A tryptophan near the end of a helix is the most distinctive feature of this site. An aspartate directly follows it, so a binder meets a broad aromatic surface beside a negative charge. The target is a glycosyltransferase family 9 protein, or perhaps one domain of it, and the binder is an antibody Fv. Nothing here comes from the bench: the structures and the effects on binding are all model predictions.

Target sequence: MLLIAPWCKKLINGKENPKNYPWWPELISLIDEPIIQVGVAGELQLVPDFRQNLSIAELTKLLSISRTWISCDSFFQHLAWDVGKPGIVLWSVSDPKIFGHPENTNLLKDRSCLAPNQFLWWEQTEHDKEKFVRPEQVIPHLR

Starting design, heavy then light chain: VH: EVQLVESGGGLVQPGGSLRLSCAASGYDSSRRGIHWVRQAPGKGLEWVARVNDEYGKESYNQKFKGRFTLSVDNSKNTAYLQMNSLRAEDTAVYYCARAMLLWWGQGTLVTVSS VL: DIQMTQSPSSLSASVGDRVTITCRSSQSISEGDRYILLHWYQQKPGKAPKLLIYTAMSLESGVPSRFSGSGSGTDFTLTISSLQPEDFATYFCSQSTKSGTTFGQGTKVEIK

Predicted complex (target, then binder):
Amino acid sequence: MLLIAPWCKKLINGKENPKNYPWWPELISLIDEPIIQVGVAGELQLVPDFRQNLSIAELTKLLSISRTWISCDSFFQHLAWDVGKPGIVLWSVSDPKIFGHPENTNLLKDRSCLAPNQFLWWEQTEHDKEKFVRPEQVIPHLR
Amino acid sequence: EVQLVESGGGLVQPGGSLRLSCAASGYDSSRRGIHWVRQAPGKGLEWVARVNDEYGKESYNQKFKGRFTLSVDNSKNTAYLQMNSLRAEDTAVYYCARAMLLWWGQGTLVTVSS
Amino acid sequence: DIQMTQSPSSLSASVGDRVTITCRSSQSISEGDRYILLHWYQQKPGKAPKLLIYTAMSLESGVPSRFSGSGSGTDFTLTISSLQPEDFATYFCSQSTKSGTTFGQGTKVEIK
Repeated sequence: MLLIAPWCKKLINGKENPKNYPWWPELISLIDEPIIQVGVAGELQLVPDFRQNLSIAELTKLLSISRTWISCDSFFQHLAWDVGKPGIVLWSVSDPKIFGHPENTNLLKDRSCLAPNQFLWWEQTEHDKEKFVRPEQVIPHLR
Repeated sequence: EVQLVESGGGLVQPGGSLRLSCAASGYDSSRRGIHWVRQAPGKGLEWVARVNDEYGKESYNQKFKGRFTLSVDNSKNTAYLQMNSLRAEDTAVYYCARAMLLWWGQGTLVTVSS
Repeated sequence: DIQMTQSPSSLSASVGDRVTITCRSSQSISEGDRYILLHWYQQKPGKAPKLLIYTAMSLESGVPSRFSGSGSGTDFTLTISSLQPEDFATYFCSQSTKSGTTFGQGTKVEIK
């Protein structure tokens, strides 16, 4: 089974987090194995099995029994790295050299997509779906 | 339920060596991200090292500068901390921990004294 | 390395009091990502530390709702809204990066 952590935290100004991957439905349609979504209450549900507000202990247990995972740049990828479960991170405006872990598969479309100042508020950065890899570029890494 | 059990602590003279063990028991299929943290008597917490054996990655607090070495034996579900050239200031309870320091063992006491 | 400085080093309070403990980092840890790797722990004598709050504000499962965390940038706060007898303990903050974890020096909370 595959885990997805598809959504970053909501921004203070209510705008969409520019780190949220925009093609989850298309990506999921290309995946043939069972998927469990993890996240917090109120996030958009993408698959029938959505587990909300899990504790760190519950997330760690779920990671241990999963084959791999896909997430945006969120807390989830840091937890997964700490417990030693490799997976795929879908990057856009945040820099995987700063916030990522080289042991994961870090999919960044191009370094020109990166925000010019990595230490400012994401509320000032607009979501741009052209800054993400396409689902077809993700699938080869799930094999 | 998950249990982490440290062992190998004891009394040692300055300049001596000890190897600490961290054994995982119960449900625990992700033994690879293990931390060592120490606490001197009456003092605060001090991070020592982390091993992630799946990636072949080890990180050390620079304070220990090559005196401490991590290893893992996956066949025994056990991580080790090899401590060499021990000094009086290394006297502490040594904990192993994992999962972003959520799960902690009970600790093992190391006393470095003449 | 990021240094973590807690204040106060100790405090005494009565049951029912609102208690505030602060933790200051030598560098900003909240401005580059809204997921802060700053955590709060409770430690009772002779026991291992227990995680209370992760990522500055998220309450760990089973932790009473009187505990809360806040802060950003360099300044972070643990609050106990109504102190209980079982809250007598030492409290630590930590921060984690790819290179390791740094703890604050601790704050001892004593019940009057």

The tryptophan is Trp81 and the aspartate Asp82. The prefixes H: and L: mark the binder's heavy and light chains; residues without a prefix belong to the target. Numbering runs sequentially along each chain. In the starting design, H:Arg50 packs against Trp81, H:His35 hydrogen-bonds to Asp82, and H:Met100, H:Leu102 and H:Trp103 cover a greasy patch nearby. Each mutant below is compared with the working design, which at first is this one.

L:Arg34, in CDR-L1, lies against Trp122. What happens when the edit L:R34V replaces it with a small, uncharged side chain? Predicted binding is essentially unchanged, so the working design stays. The binder shifts in the model, and L:Val34 only grazes Ile98 and Phe99. H:His35 loses its hydrogen bond to Asp82, while H:Tyr27 gains packing on Thr60. Such exchanges may roughly cancel.

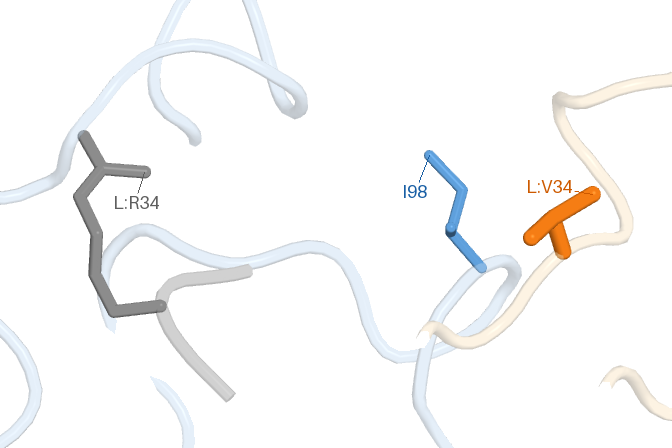
L:R34V with the old binder laid onto the new pose, showing target Ile98; the old side chain is gray, the new one orange and the target blue. Only one of the repeated predictions is pictured each time, with dashes for its possible hydrogen bonds; the discussion ignores those that don't recur across predictions.

L:Tyr54, a framework residue beside CDR-L2, packs on Ile56 and Phe75. Would a larger aromatic ring, L:Y54W, serve as well? The modelled interface deteriorates, and the edit is dropped. The model cannot place the tryptophan with confidence, so its contacts are unknown; the extra bulk may not fit.

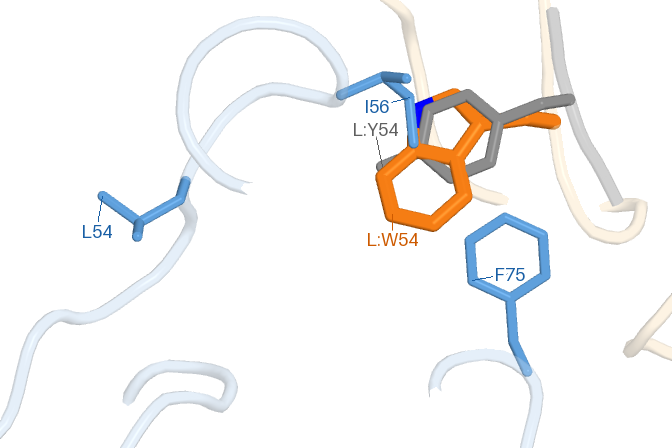
L:Y54W beside target Leu54, Ile56 and Phe75.

What if the same tyrosine, with the same two contacts, shrinks instead, through L:Y54S? This mutant is also less likely to bind, by the model, and the working design stands. Its pose is uncertain too. Serine has no ring to cover Ile56 and Phe75, which probably matters.

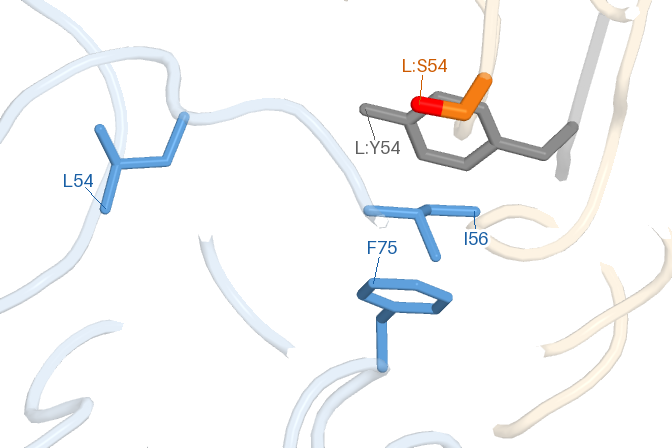
L:Y54S beside target Leu54, Ile56 and Phe75.

H:Asn52, in CDR-H2, hydrogen-bonds through its side chain to the backbone of Trp81. Can a long, positively charged side chain take over, as in H:N52R? The edit is predicted to impair binding and is not kept. No reliable placement emerges for the arginine, which may simply be too long for the space asparagine fills.

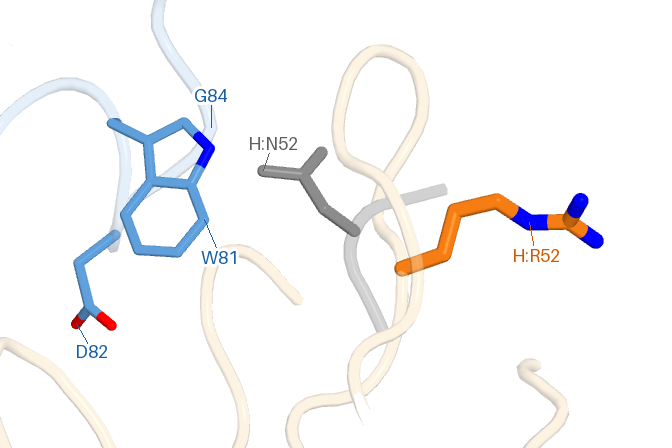
H:N52R beside target Trp81, Asp82 and Gly84.

Now two edits together. H:A99L enlarges a CDR-H3 alanine that lightly touches Ile56, Thr60, Asp82 and Val83, and L:E31R reverses the charge of a CDR-L1 glutamate packed on Phe119. Does the pair help? It is predicted to destabilize the complex, so neither edit is carried forward. The pose is not trustworthy. Added bulk or reversed charge could be to blame, and this mutant cannot separate them.

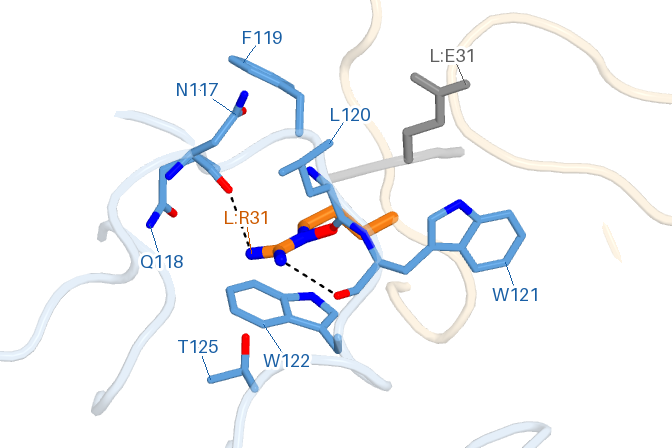
L:E31R beside target Asn117, Gln118, Phe119, Leu120, Trp121, Trp122 and Thr125.

Back at L:Arg34 and its packing on Trp122: what does a rigid proline do there, in L:R34P? Again the model sees no meaningful change in binding, and the working design is kept. L:Pro34 has no lasting contact with the target. H:Met100 gains packing on His78, but H:His35 loses Asp82, H:Arg50 loses Trp81 and H:Leu102 loses Ala57. These contacts alone don't explain why the prediction holds level.

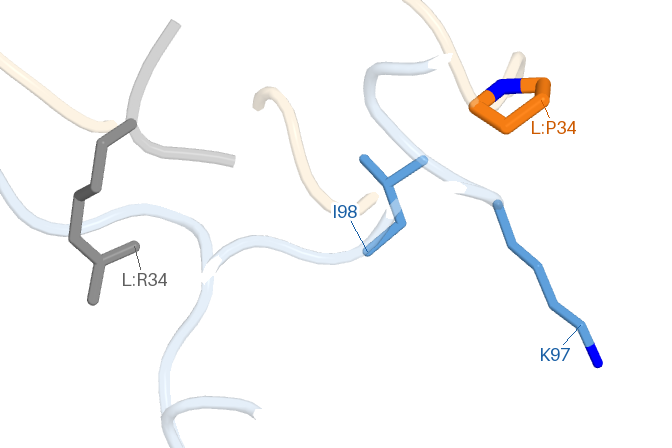
L:R34P with the old binder laid onto the new pose, showing target Lys97 and Ile98.

Could an aromatic ring do more at that position? One mutant combines L:R34F, again replacing the arginine on Trp122, with L:Y35G, which removes a neighboring tyrosine that lightly touches Lys9. Predicted binding comes out level, and nothing is carried forward. L:Phe34 packs on Phe99, a plausible aromatic pairing, while L:Gly35 makes no steady contact. L:Lys98 also loses its hydrogen bond to the backbone of Lys97.

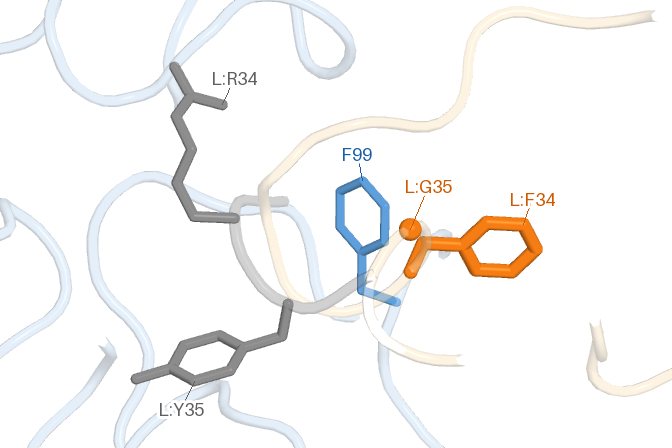
L:R34F and L:Y35G with the old binder laid onto the new pose, showing target Phe99.

H:Lys57, in CDR-H2, packs on Glu103 and forms a salt bridge with it. L:Ser99, in CDR-L3, has no steady contact. What follows from H:K57R and L:S99G together? The mutant is predicted to stabilize the complex by a large margin and becomes the working design. H:Arg57 keeps the salt bridge and adds packing on Pro102 and a side-chain hydrogen bond to its backbone. L:Gly99 still touches nothing. The binder also shifts: H:Asp28 reaches Ser64 and H:Arg32 reaches Gly84, while H:Asn52 and H:Tyr55 lose contacts at Trp81. Arginine can form more hydrogen bonds than lysine, which may contribute, but the edits are not tested apart.

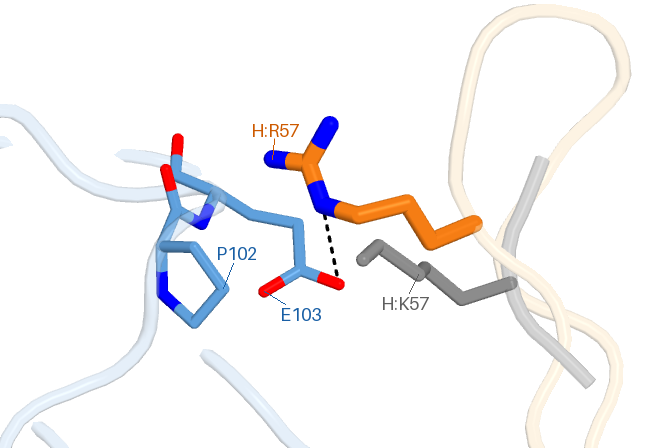
H:K57R beside target Pro102 and Glu103.

With both edits in place, what happens when L:L37I reshapes a CDR-L1 leucine packed on His78, and L:S61G trims a CDR-L2 serine that barely meets Ser55? The modelled interface deteriorates sharply, and both edits are dropped. Neither new residue is placed with confidence. Isoleucine is as greasy as leucine but branches differently, so shape may matter; the pair alone cannot say.

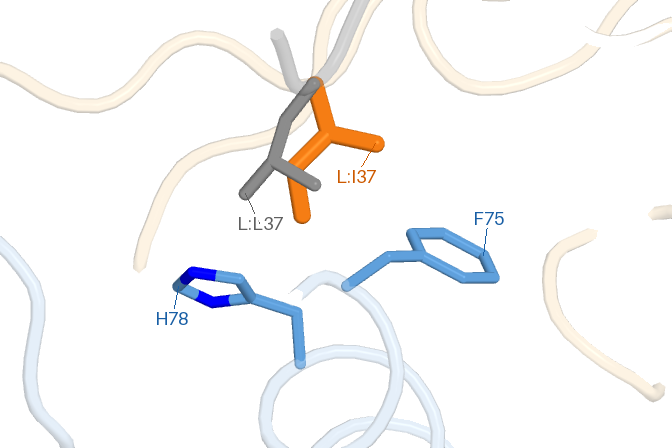
L:L37I beside target Phe75 and His78.

Does L:S61G do harm by itself, given that the serine makes only that faint contact with Ser55? Yes, by the model: predicted binding is weaker, though the drop is smaller than for the pair, and the edit is not kept. The glycine touches Ser55 just as lightly. Farther off, H:Asn52 loses a hydrogen bond to Glu103, H:Arg57 its packing there, and L:Glu31 its packing on Phe99. Why so small a trim should disturb them is unclear.

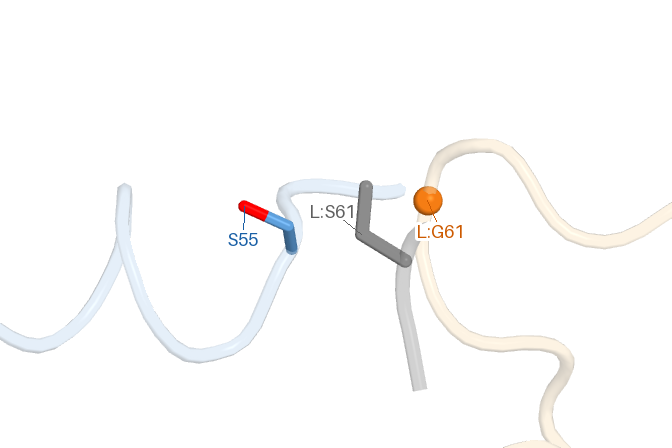
L:S61G beside target Ser55.

H:Ser29, in CDR-H1, has no steady contact with the target. Is it therefore free to become a large aromatic residue, as in H:S29F? This mutant is far less likely to bind, by the model, and the working design is unchanged. The predicted pose is not dependable, and the known contacts don't explain the loss.

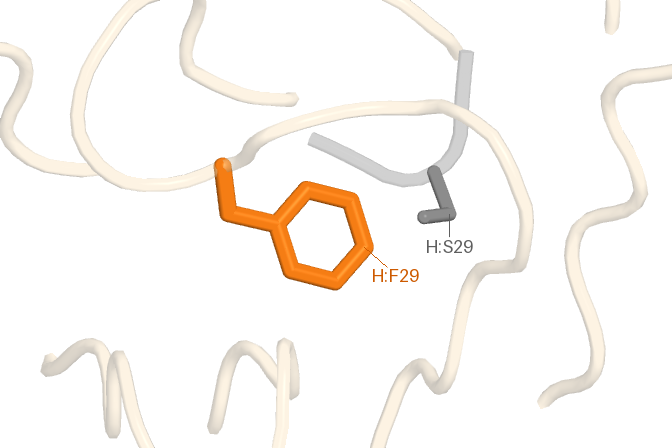
H:S29F laid onto the earlier design's pose, with no target residue close enough to be drawn.

L:Tyr54 still packs on Ile56 and Phe75. Might a polar, mid-sized residue work there, through L:Y54N? It is predicted to impair binding severely, so tyrosine stays. The model again settles on no clear pose. Asparagine offers no ring and is a poor match for two greasy neighbors, a likely part of the problem.

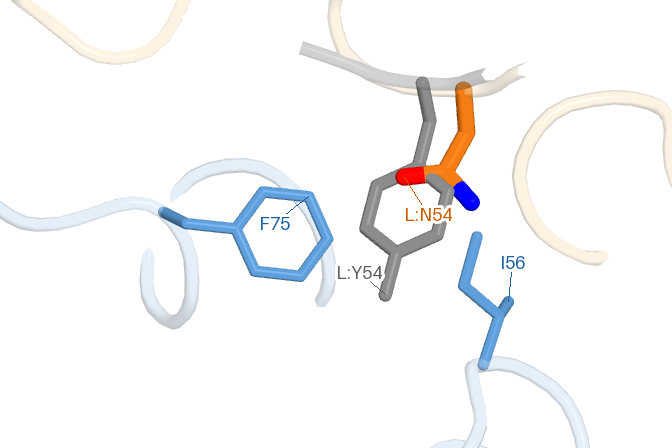
L:Y54N beside target Ile56 and Phe75.

In the current pose L:Glu31 forms a salt bridge with Lys19 and packs on Phe99 and Trp122, yet it also sits near Asp73, which shares its negative charge. Is L:E31N, which removes the charge, a gain or a loss? Predicted binding is stronger, and the edit joins the working design. L:Asn31 keeps Phe99, and its backbone hydrogen-bonds to Trp122. Nearby, L:Asp33 packs on Lys19 and L:Tyr35 hydrogen-bonds to Asp73. Relief from like-charge repulsion probably outweighs the lost salt bridge.

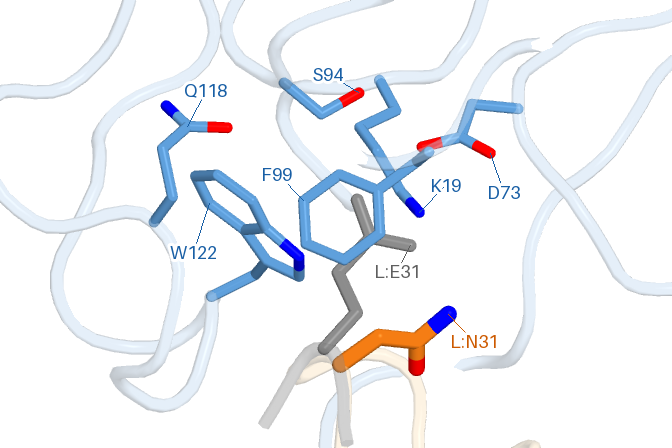
L:E31N beside target Lys19, Asp73, Ser94, Phe99, Gln118 and Trp122.

L:Arg34 is busier by now: it forms a salt bridge with Glu123, packs on Ile12 and Trp121, and hydrogen-bonds to Lys9 through its backbone. Is positive charge all it supplies, so that L:R34K would do? The mutant is predicted to destabilize the complex badly, and arginine remains. L:Lys34 packs only on Lys9, and L:Tyr35 loses hydrogen bonds to Asp73 and His78. Losing the Glu123 salt bridge while resting on another positive residue likely hurts.

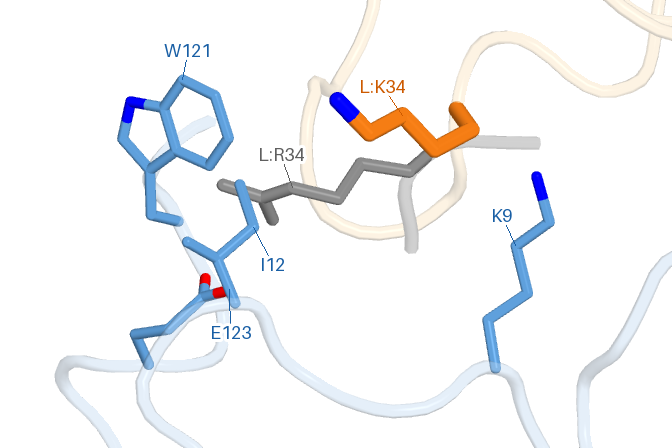
L:R34K beside target Lys9, Ile12, Trp121 and Glu123.

H:Asn52 now barely touches Trp81, Gly84 and Glu103, and L:Ser30, in CDR-L1, grazes Phe119 and Trp121. What do H:N52H and L:S30N do together? The modelled interface improves, and both edits enter the working design. H:His52 packs on Trp81, Gly84 and Glu103, and L:Asn30 packs on Trp121. L:Tyr35 gives up its hydrogen bond to His78. An aromatic histidine plausibly suits Trp81, but the credit cannot be divided.

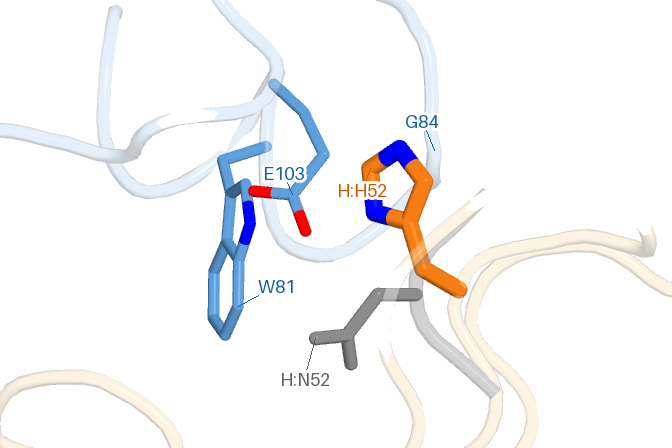
H:N52H beside target Trp81, Gly84 and Glu103.

H:Arg32, in CDR-H1, packs on Gly84. Can an aromatic side chain replace it, in H:R32Y? Predicted binding is weaker, and the arginine is retained. H:Tyr32 only skims Val83 and Gly84, and H:His52 loses its own packing on Gly84. That thinner cover over the glycine may account for the decline.

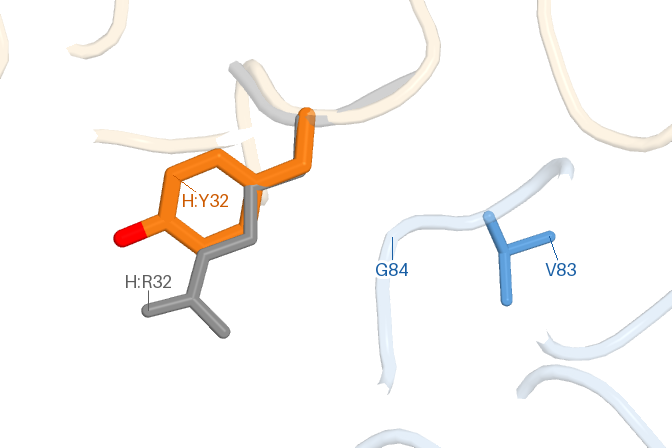
H:R32Y beside target Val83 and Gly84.

The best design overall is therefore the one carrying H:K57R, L:S99G, L:E31N, H:N52H and L:S30N. It is predicted to bind far better than the start, with a confidently modelled interface.

Final design, heavy then light chain: VH: EVQLVESGGGLVQPGGSLRLSCAASGYDSSRRGIHWVRQAPGKGLEWVARVHDEYGRESYNQKFKGRFTLSVDNSKNTAYLQMNSLRAEDTAVYYCARAMLLWWGQGTLVTVSS VL: DIQMTQSPSSLSASVGDRVTITCRSSQSINNGDRYILLHWYQQKPGKAPKLLIYTAMSLESGVPSRFSGSGSGTDFTLTISSLQPEDFATYFCSQSTKGGTTFGQGTKVEIK

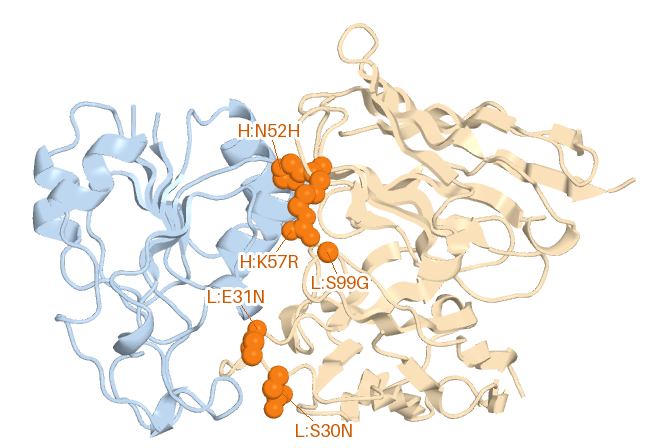
The whole final complex, with the target pale blue, the binder pale orange and the side chains that differ from the start as orange spheres.

What does this target want from a binder? Around Trp81 and Glu103, the predictions favor H:Arg50, H:His52 and H:Arg57: positive or aromatic side chains that can pack and, where possible, pair with the glutamate. Arginine at H:57 and histidine at H:52 each arrived with a second edit, so their separate value is unproven, while arginine at H:52 looks unfavorable. H:Arg32 is worth keeping over Gly84. The patch of Ile56, Ala57, Thr60, Phe75 and Leu79 is met by H:Met100, H:Leu102 and H:Trp103, which no edit tests, and by L:Tyr54, where tryptophan, serine and asparagine all fare worse. On the light chain, L:Asp33 pairs with Lys19, and neutral L:Asn31 is favored over glutamate near Asp73. L:Arg34 depends on context: valine and proline match it in the starting pose, but once it pairs with Glu123, lysine is a poor substitute. Avoid trimming L:Ser61, and don't assume that a residue without contacts, such as H:Ser29, can be enlarged freely.